Student: The target is a bacterial YdhG-like domain-containing protein.

Target sequence: MTHDWRVDRLDRIRELIKEAEPDVVEENKWRKPSNPDGVPTFSLDGLICTLEMYQGKVKLTFARGASIDDPDKLFNASLQAGVRRAIDLREDDELDPEAFKDLIRAAVKANRGK

Starting binder: HPSKEELEALEELNESVNETAYQIQDELDEIKEKYKKDKELKKKVEELKRIFQEEYVKTDIIIQALFAL

A model of the two together, with the target as the first chain:
């Protein structure tokens, strides 16, 4: 079987985002020659996060990650960035579904100006 | 041919460039929305977004060429 585990992981992440916030809008943006289909973005009252496939991992980047509480320490990348934070997931990494959905809800709350 | 260590550094650079580009485009969109009643500012922001996108495409082409060494 030559199935790409990153595709399955992104599909699961899409499910979790929609479970946490059903009104989220997905849109592919920022097309470039090396990625002509663009980057999946998720928005509700502003950008929440993006999904990218890289060699050996998927990356979720949260636009307001630095201003979102992350009690379960899901953010593990872009930790030195001023405003964004990211989650790198390799094939054997697990993403806690309930913690992730809480993070999505917190990101939407941040967009709404709390 | 780049070493394994050089390829890892190039991958990190590529990711950082992409994340920065997305953040800039999103911030420009937020400025455009915040000041949407100012038609001159909206037009200038749209021009800046276009110019930035052109430079990002050039940067992407160079980075991908480095992976192909």
């Amino acid at each position: 079987m030559t199935h790409d585990w990153r595709v399955d992981r992104l599909d699961r992440i899409r499910e979790l985002i929609k479970e946490a916030e059903p009104d989220v809008v997905e849109e592919n943006k920022w097309r470039k020659p090396s990625n002509p289909d663009g980057v999946p973005t998720f928005s509700l009252d502003g950008l929440i996060c993006t999904l990218e496939m890289y060699q050996g991992k998927v990356k979720l980047t949260f636009a307001r990650g630095a201003s979102i509480d992350d009690p379960d320490k899901l953010f593990n990348a872009s930790l030195q960035a001023g405003v964004r934070r990211a989650i790198d997931l390799r094939e054997d990494d697990e993403l806690d579904p309930e913690a992730f959905k809480d993070l999505i809800r917190a990101a939407v709350k941040a967009n709404r100006g709390k | 041919h780049p070493s394994k260590e050089e390829l890892e550094a190039l991958e990190e650079l590529n990711e950082s460039v992409n994340e920065t580009a997305y953040q800039i485009q999103d911030e420009l969109d937020e400025i455009k929305e915040k000041y949407k009643k100012d038609k001159e500012l909206k037009k200038k922001v749209e021009e800046l977004k276009r110019i930035f996108q052109e430079e990002y495409v050039k940067t992407d082409i160079i980075i991908q060429a480095l992976f192909a060494l």

Tutor: All structures and binding outcomes here are computed predictions, not laboratory measurements.

Student: What happens when the binder gets N18H, D26W, Q53F and D60F?

Tutor: Computed binding goes down sharply from the starting design, which remains our reference. In the binder's first helix, N18 hydrogen-bonds to target K32 and Y54, and D26 rests against target L47. In its second, Q53 bonds to the backbone of target R31, and D60 engages target K32 and S34. Bulky rings may disrupt these mostly polar contacts, but the mutant cannot be placed reliably, so the cause is uncertain.

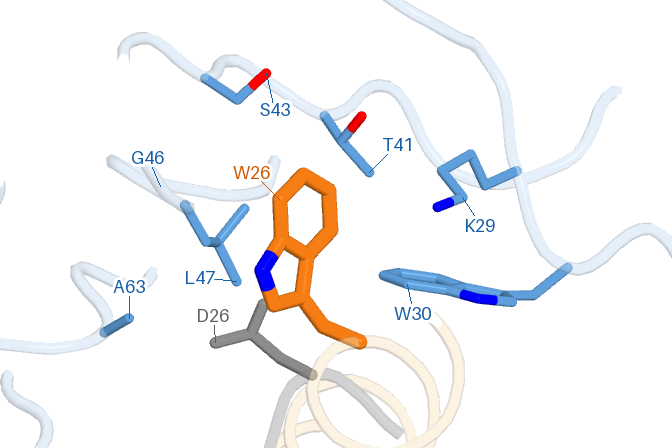
D26W near target W30, L47 and A63, with the old side chain gray, the new one orange and target residues blue. Each close-up shows one of several predicted models, with close polar atoms joined by dashes; some don't hold up in repeat predictions, and the text doesn't count them.

Student: What about N18D and E33R, in the first helix?

Tutor: This mutant is more likely to bind, by the model, and becomes the reference. D18 keeps the hydrogen bond to target Y54 and now forms a salt bridge with target K32, despite the target's acidic E52 nearby. R33 reaches the backbone of target D45, where E33 has no steady partner. Either mutation could be responsible.

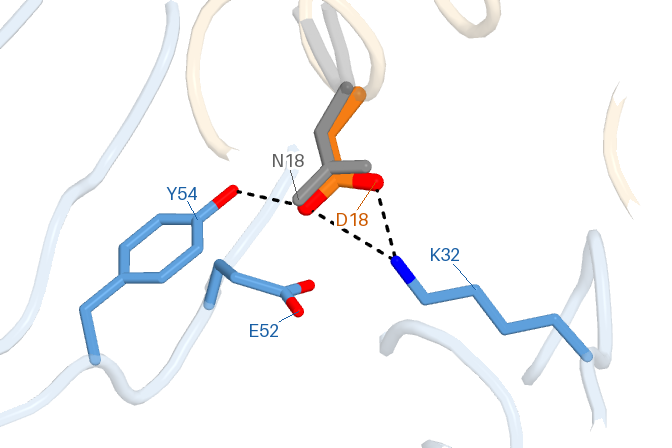
N18D beside target K32, E52 and Y54.

Student: And D18E with E30K?

Tutor: Predicted affinity is much lower. The longer E18 still pairs with target K32 but presses against the like-charged target E52. K30 gives up the salt bridge that E30 makes with target R64. Both mutations plausibly worsen the charge match, and neither is kept.

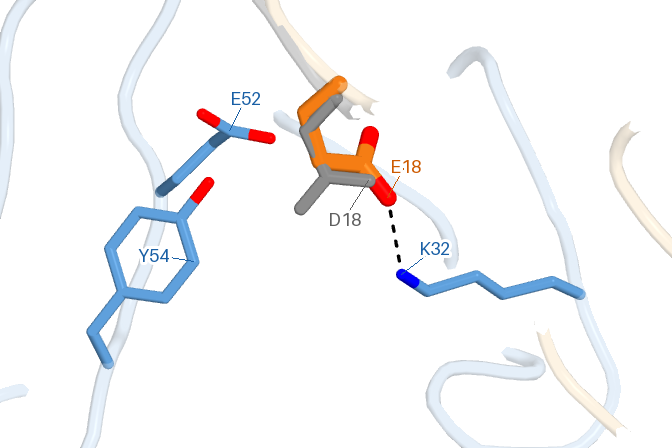
D18E among target K32, E52 and Y54.

Student: How do E15R, Y22G, Q23E and Y56L fare together?

Tutor: They are predicted to destabilize the complex greatly, so the reference stands. The binder sits differently, with R15 pairing with target E52 in place of E15's salt bridges to target K57 and K59. Removing the tyrosines, one from each helix, strips away their ring packing on target W30, and E23 lacks Q23's hydrogen bond to target R84. With the whole pose altered, no single mutation can be blamed.

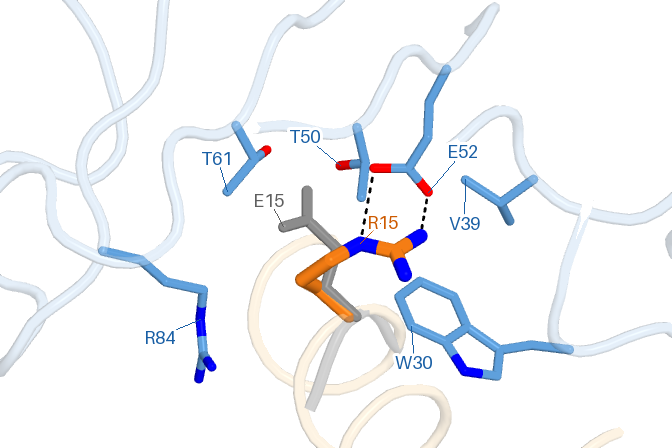
E15R near target W30, E52 and R84, with the old binder laid onto the new pose.

Student: What do R33S and Y56D do?

Tutor: The pair is predicted to be strongly deleterious and is dropped. It removes the arginine that meets target D45 and the tyrosine that lies against target W30 and K32. A small, charged aspartate seems a poor substitute for that ring, though the model finds no dependable arrangement in which to examine new contacts.

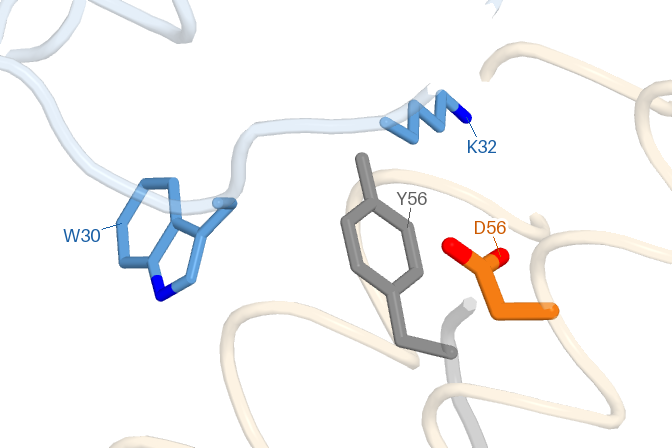
Y56D with target W30 and K32.

Student: Suppose the second helix takes Y56V and V57M.

Tutor: Computed binding falls steeply, and the reference is unchanged. M57 sits against target P33 just as valine does. V56, however, only grazes target K32, losing the tyrosine's hydrogen bond there and its contact with target W30. Binder D26 and E30 also lose their salt bridges to target R64. The missing ring is the likelier cause, although it is not tested alone.

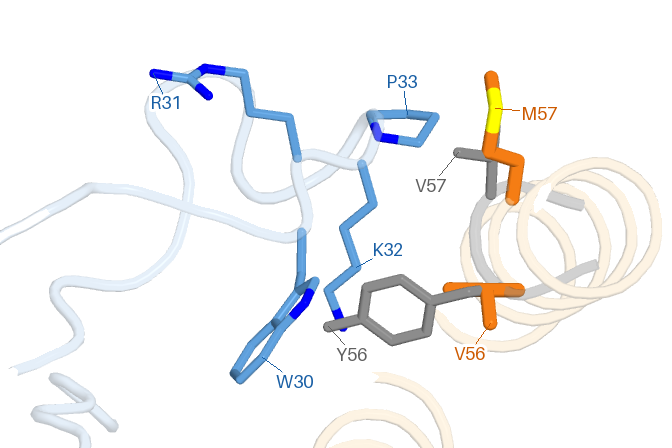
Y56V and V57M beside target W30, K32 and P33.

Student: What comes of E19D with R33E?

Tutor: Predicted affinity is lower, so neither carries forward. In the first helix, E19 bridges target K59 and R84 and hydrogen-bonds to target S78. D19 keeps only the R84 salt bridge, perhaps because it is too short to span the site. E33 meanwhile forfeits the arginine's contact with target D45.

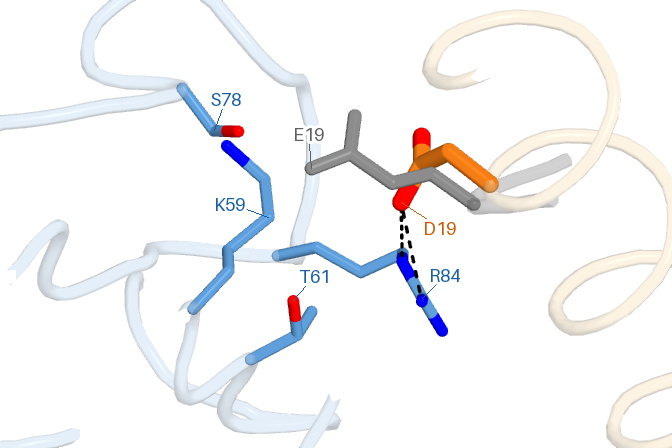
E19D among target K59, S78 and R84.

Student: And E15Q plus Q64R?

Tutor: By the model, this mutant is less likely to bind and is set aside. Q15 still lies against target Y54, but offers just a hydrogen bond to target K57, where glutamate forms salt bridges with K57 and K59. Binder position 64 touches target S34 either way, which points toward the lost negative charge as the cause.

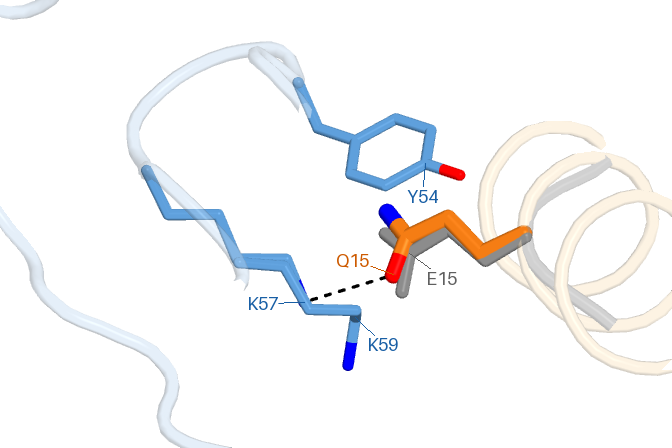
E15Q beside target Y54, K57 and K59.

Student: What if leucines go in, as E15L and E30L?

Tutor: Computed binding drops a long way, and both glutamates stay. L15 still touches target Y54 and L30 still touches target R64, but the salt bridges to the target's K57, K59 and R64 disappear. These basic patches appear to want an opposite charge, which a hydrophobic side chain cannot supply.

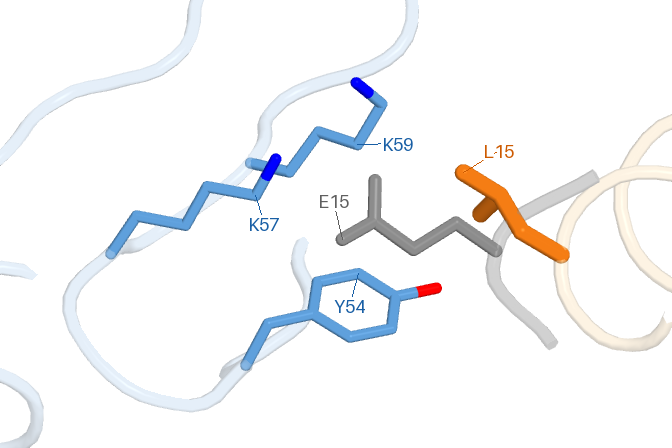
E15L with target Y54, K57 and K59.

Student: How about E11H and K36P?

Tutor: They are predicted to stabilize the complex, and both join the reference. In the first helix, E11 has no lasting contact, whereas H11 leans on target Q55 and hydrogen-bonds to it. Position 36, in the binder's loop, has no steady target contact before or after. Proline might stiffen that loop, so the histidine cannot take sole credit.

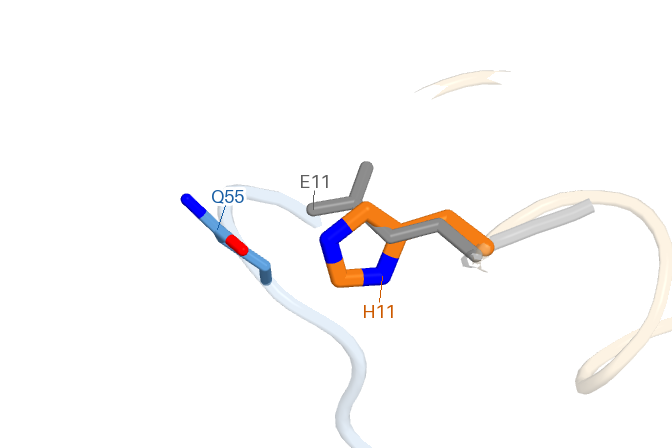
E11H next to target Q55.

Student: What follows from N14K and E27R, both in the first helix?

Tutor: The mutant is far less likely to bind, by the model, and is discarded. N14 only brushes target K32 and Y54. K14 gains a hydrogen bond to target S34 but puts a positive charge beside target K32, whose salt bridge with binder D18 is lost. Repulsion is a reasonable explanation. R27 merely skims target V83, from a position with no steady contact before.

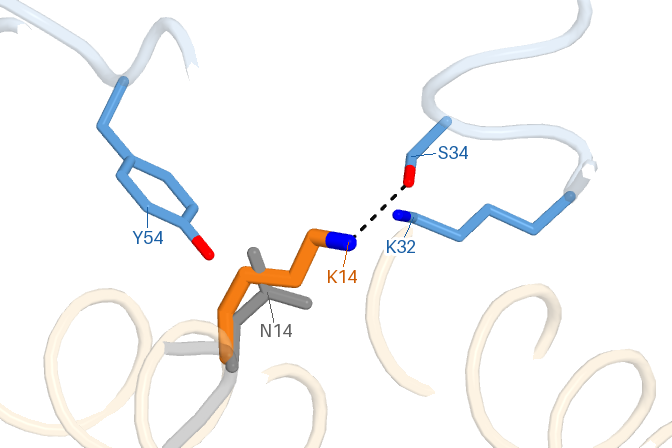
N14K near target K32, S34 and Y54.

Student: What about H11Y, E19Q, Y22F and K49Q?

Tutor: Predicted affinity is higher, making this the reference. Q19 trades glutamate's salt bridges for a hydrogen-bond network with target E52, Y54, T61 and R84. An amide both donates and accepts such bonds, which may suit this patch of mixed charge. F22 loses the hydroxyl bond to target E52 but keeps a ring against target W30 and V39. Y11 rests on target Q55 without histidine's hydrogen bond, and position 49 in the second helix stays out of contact. The gain belongs to the set as a whole.

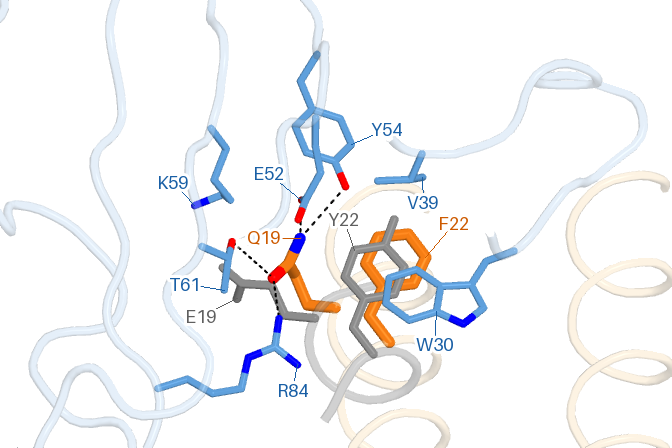
E19Q and Y22F among target W30, V39, E52, Y54, T61 and R84.

Student: And Q19E together with D26L?

Tutor: That is predicted to be roughly neutral, so the reference keeps Q19 and D26. E19 replaces the amide's network with a salt bridge to target K59. L26 loses the salt bridge to target R64 but extends its packing from target L47 to W30 and A63, while binder E27 picks up R64. Gains and losses may cancel, or both mutations may matter little.

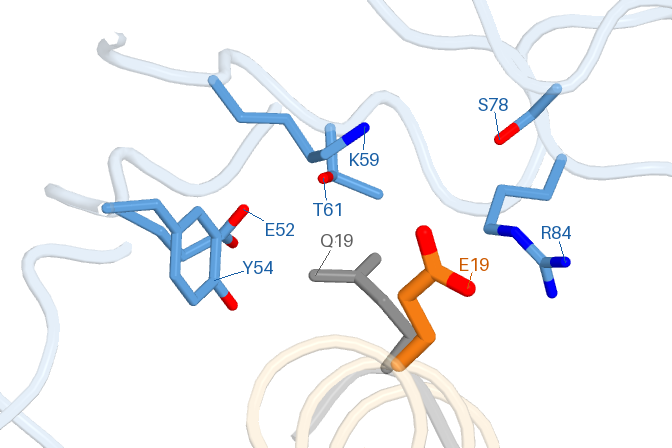
Q19E surrounded by target E52, Y54, K59 and R84.

Student: How does Y11Q with Q23L compare?

Tutor: Computed binding goes down, and neither is adopted. Y11 fits against target Q55 and Q23 against target R84, whereas their replacements hardly reach those partners. Binder Q19 also loses its hydrogen bond to target Y54. Looser packing along the first helix could account for the decline.

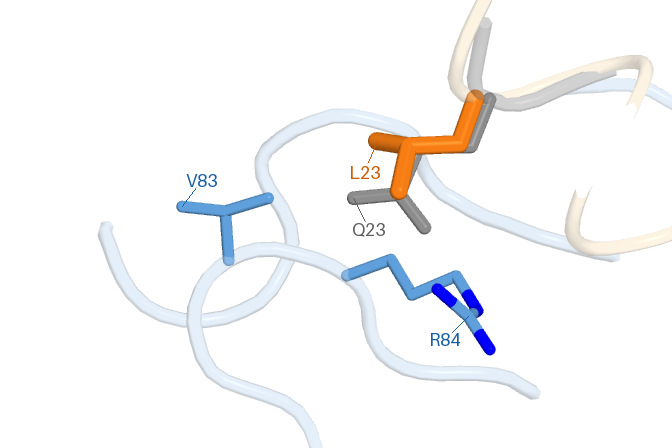
Q23L beside target V83 and R84.

Student: What does E15Q do when paired with D29Q?

Tutor: The combination is predicted to be deleterious, and the reference holds. Q15 again swaps salt bridges to target K57 and K59 for a hydrogen bond to K57. Further along the helix, Q29 loses the aspartate's salt bridge to target K29. Both mutants containing E15Q fare worse, which supports a need for charge there without isolating it.

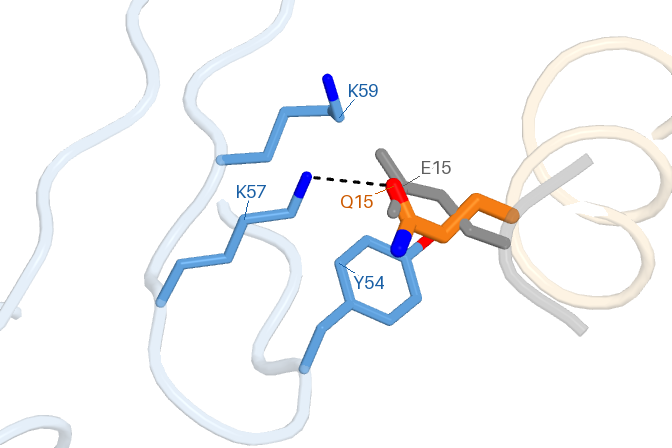
E15Q facing target Y54, K57 and K59.

Student: And Y56V with Q64Y?

Tutor: Predicted affinity is far lower, so both are left out. Y64 touches target S34, as glutamine does. V56 again loses target W30 and scarcely meets K32. Every mutant that replaces Y56 suffers a large predicted loss, whatever accompanies it, suggesting that the ring is an anchor.

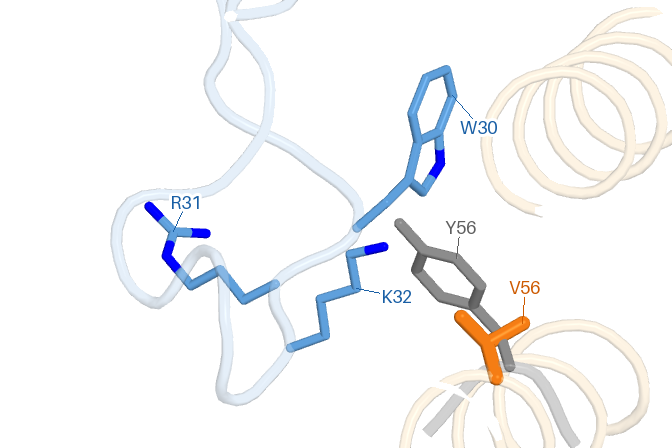
Y56V near target W30, R31 and K32.

Student: What happens with N14Y and E27W?

Tutor: They are predicted to destabilize the complex severely and are not kept. In this reference, N14 hydrogen-bonds to target K32. Y14 lies against target Y54 instead, and binder Q19 loses its bonds to target Y54 and R84. Position 27 has no steady contact either way, so the new ring at 14 may be disturbing the neighbouring polar network.

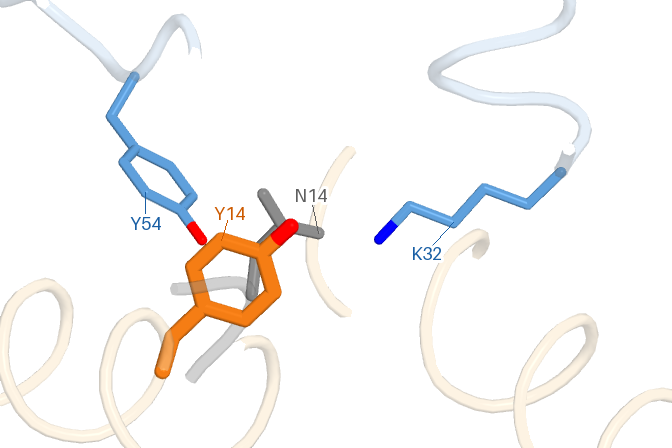
N14Y with target K32 and Y54.

Student: Which design comes out best overall?

Tutor: The current reference, which carries E11Y, N18D, E19Q, Y22F, E33R, K36P and K49Q relative to the start. By the model, it is far more likely to bind than the starting design, and its interface is predicted with confidence.

Its sequence: HPSKEELEALYELNESVDQTAFQIQDELDEIKRKYPKDKELKKKVEELQRIFQEEYVKTDIIIQALFAL

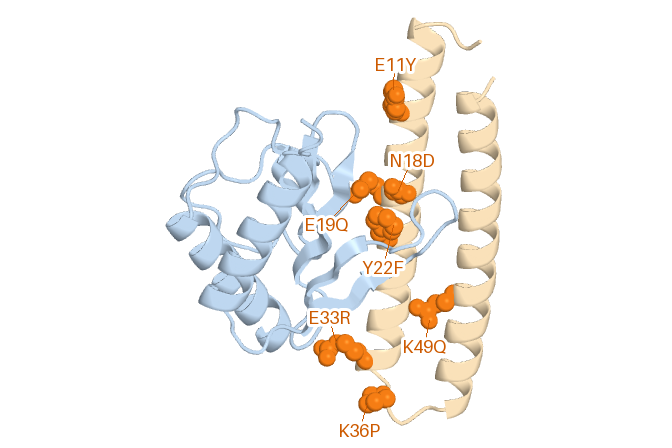
The whole final complex, with the target pale blue, the binder pale orange and side chains that differ from the start as orange spheres.

Student: So what does this target want from a binder?

Tutor: The predictions favor a first helix whose acidic side chains meet the target's basic ones: E15 with target K57 and K59, the short D18 with target K32, D29 with target K29, and E30 with target R64. They also favor aromatic rings at binder positions 22 and 56, both against target W30. In the second helix, D60 holds target K32 and S34, while V57 and I61 cover target P33.

The better-predicted designs have a ring at 11 for target Q55, glutamine or glutamate at 19 near target K59, and arginine at 33 for target D45. Because the mutations come in groups, each preference is an inference. The predictions argue against shrinking Y56, removing or reversing the charge at 15 or 30, shortening residue 19, and placing lysine or a bulky ring at binder position 14.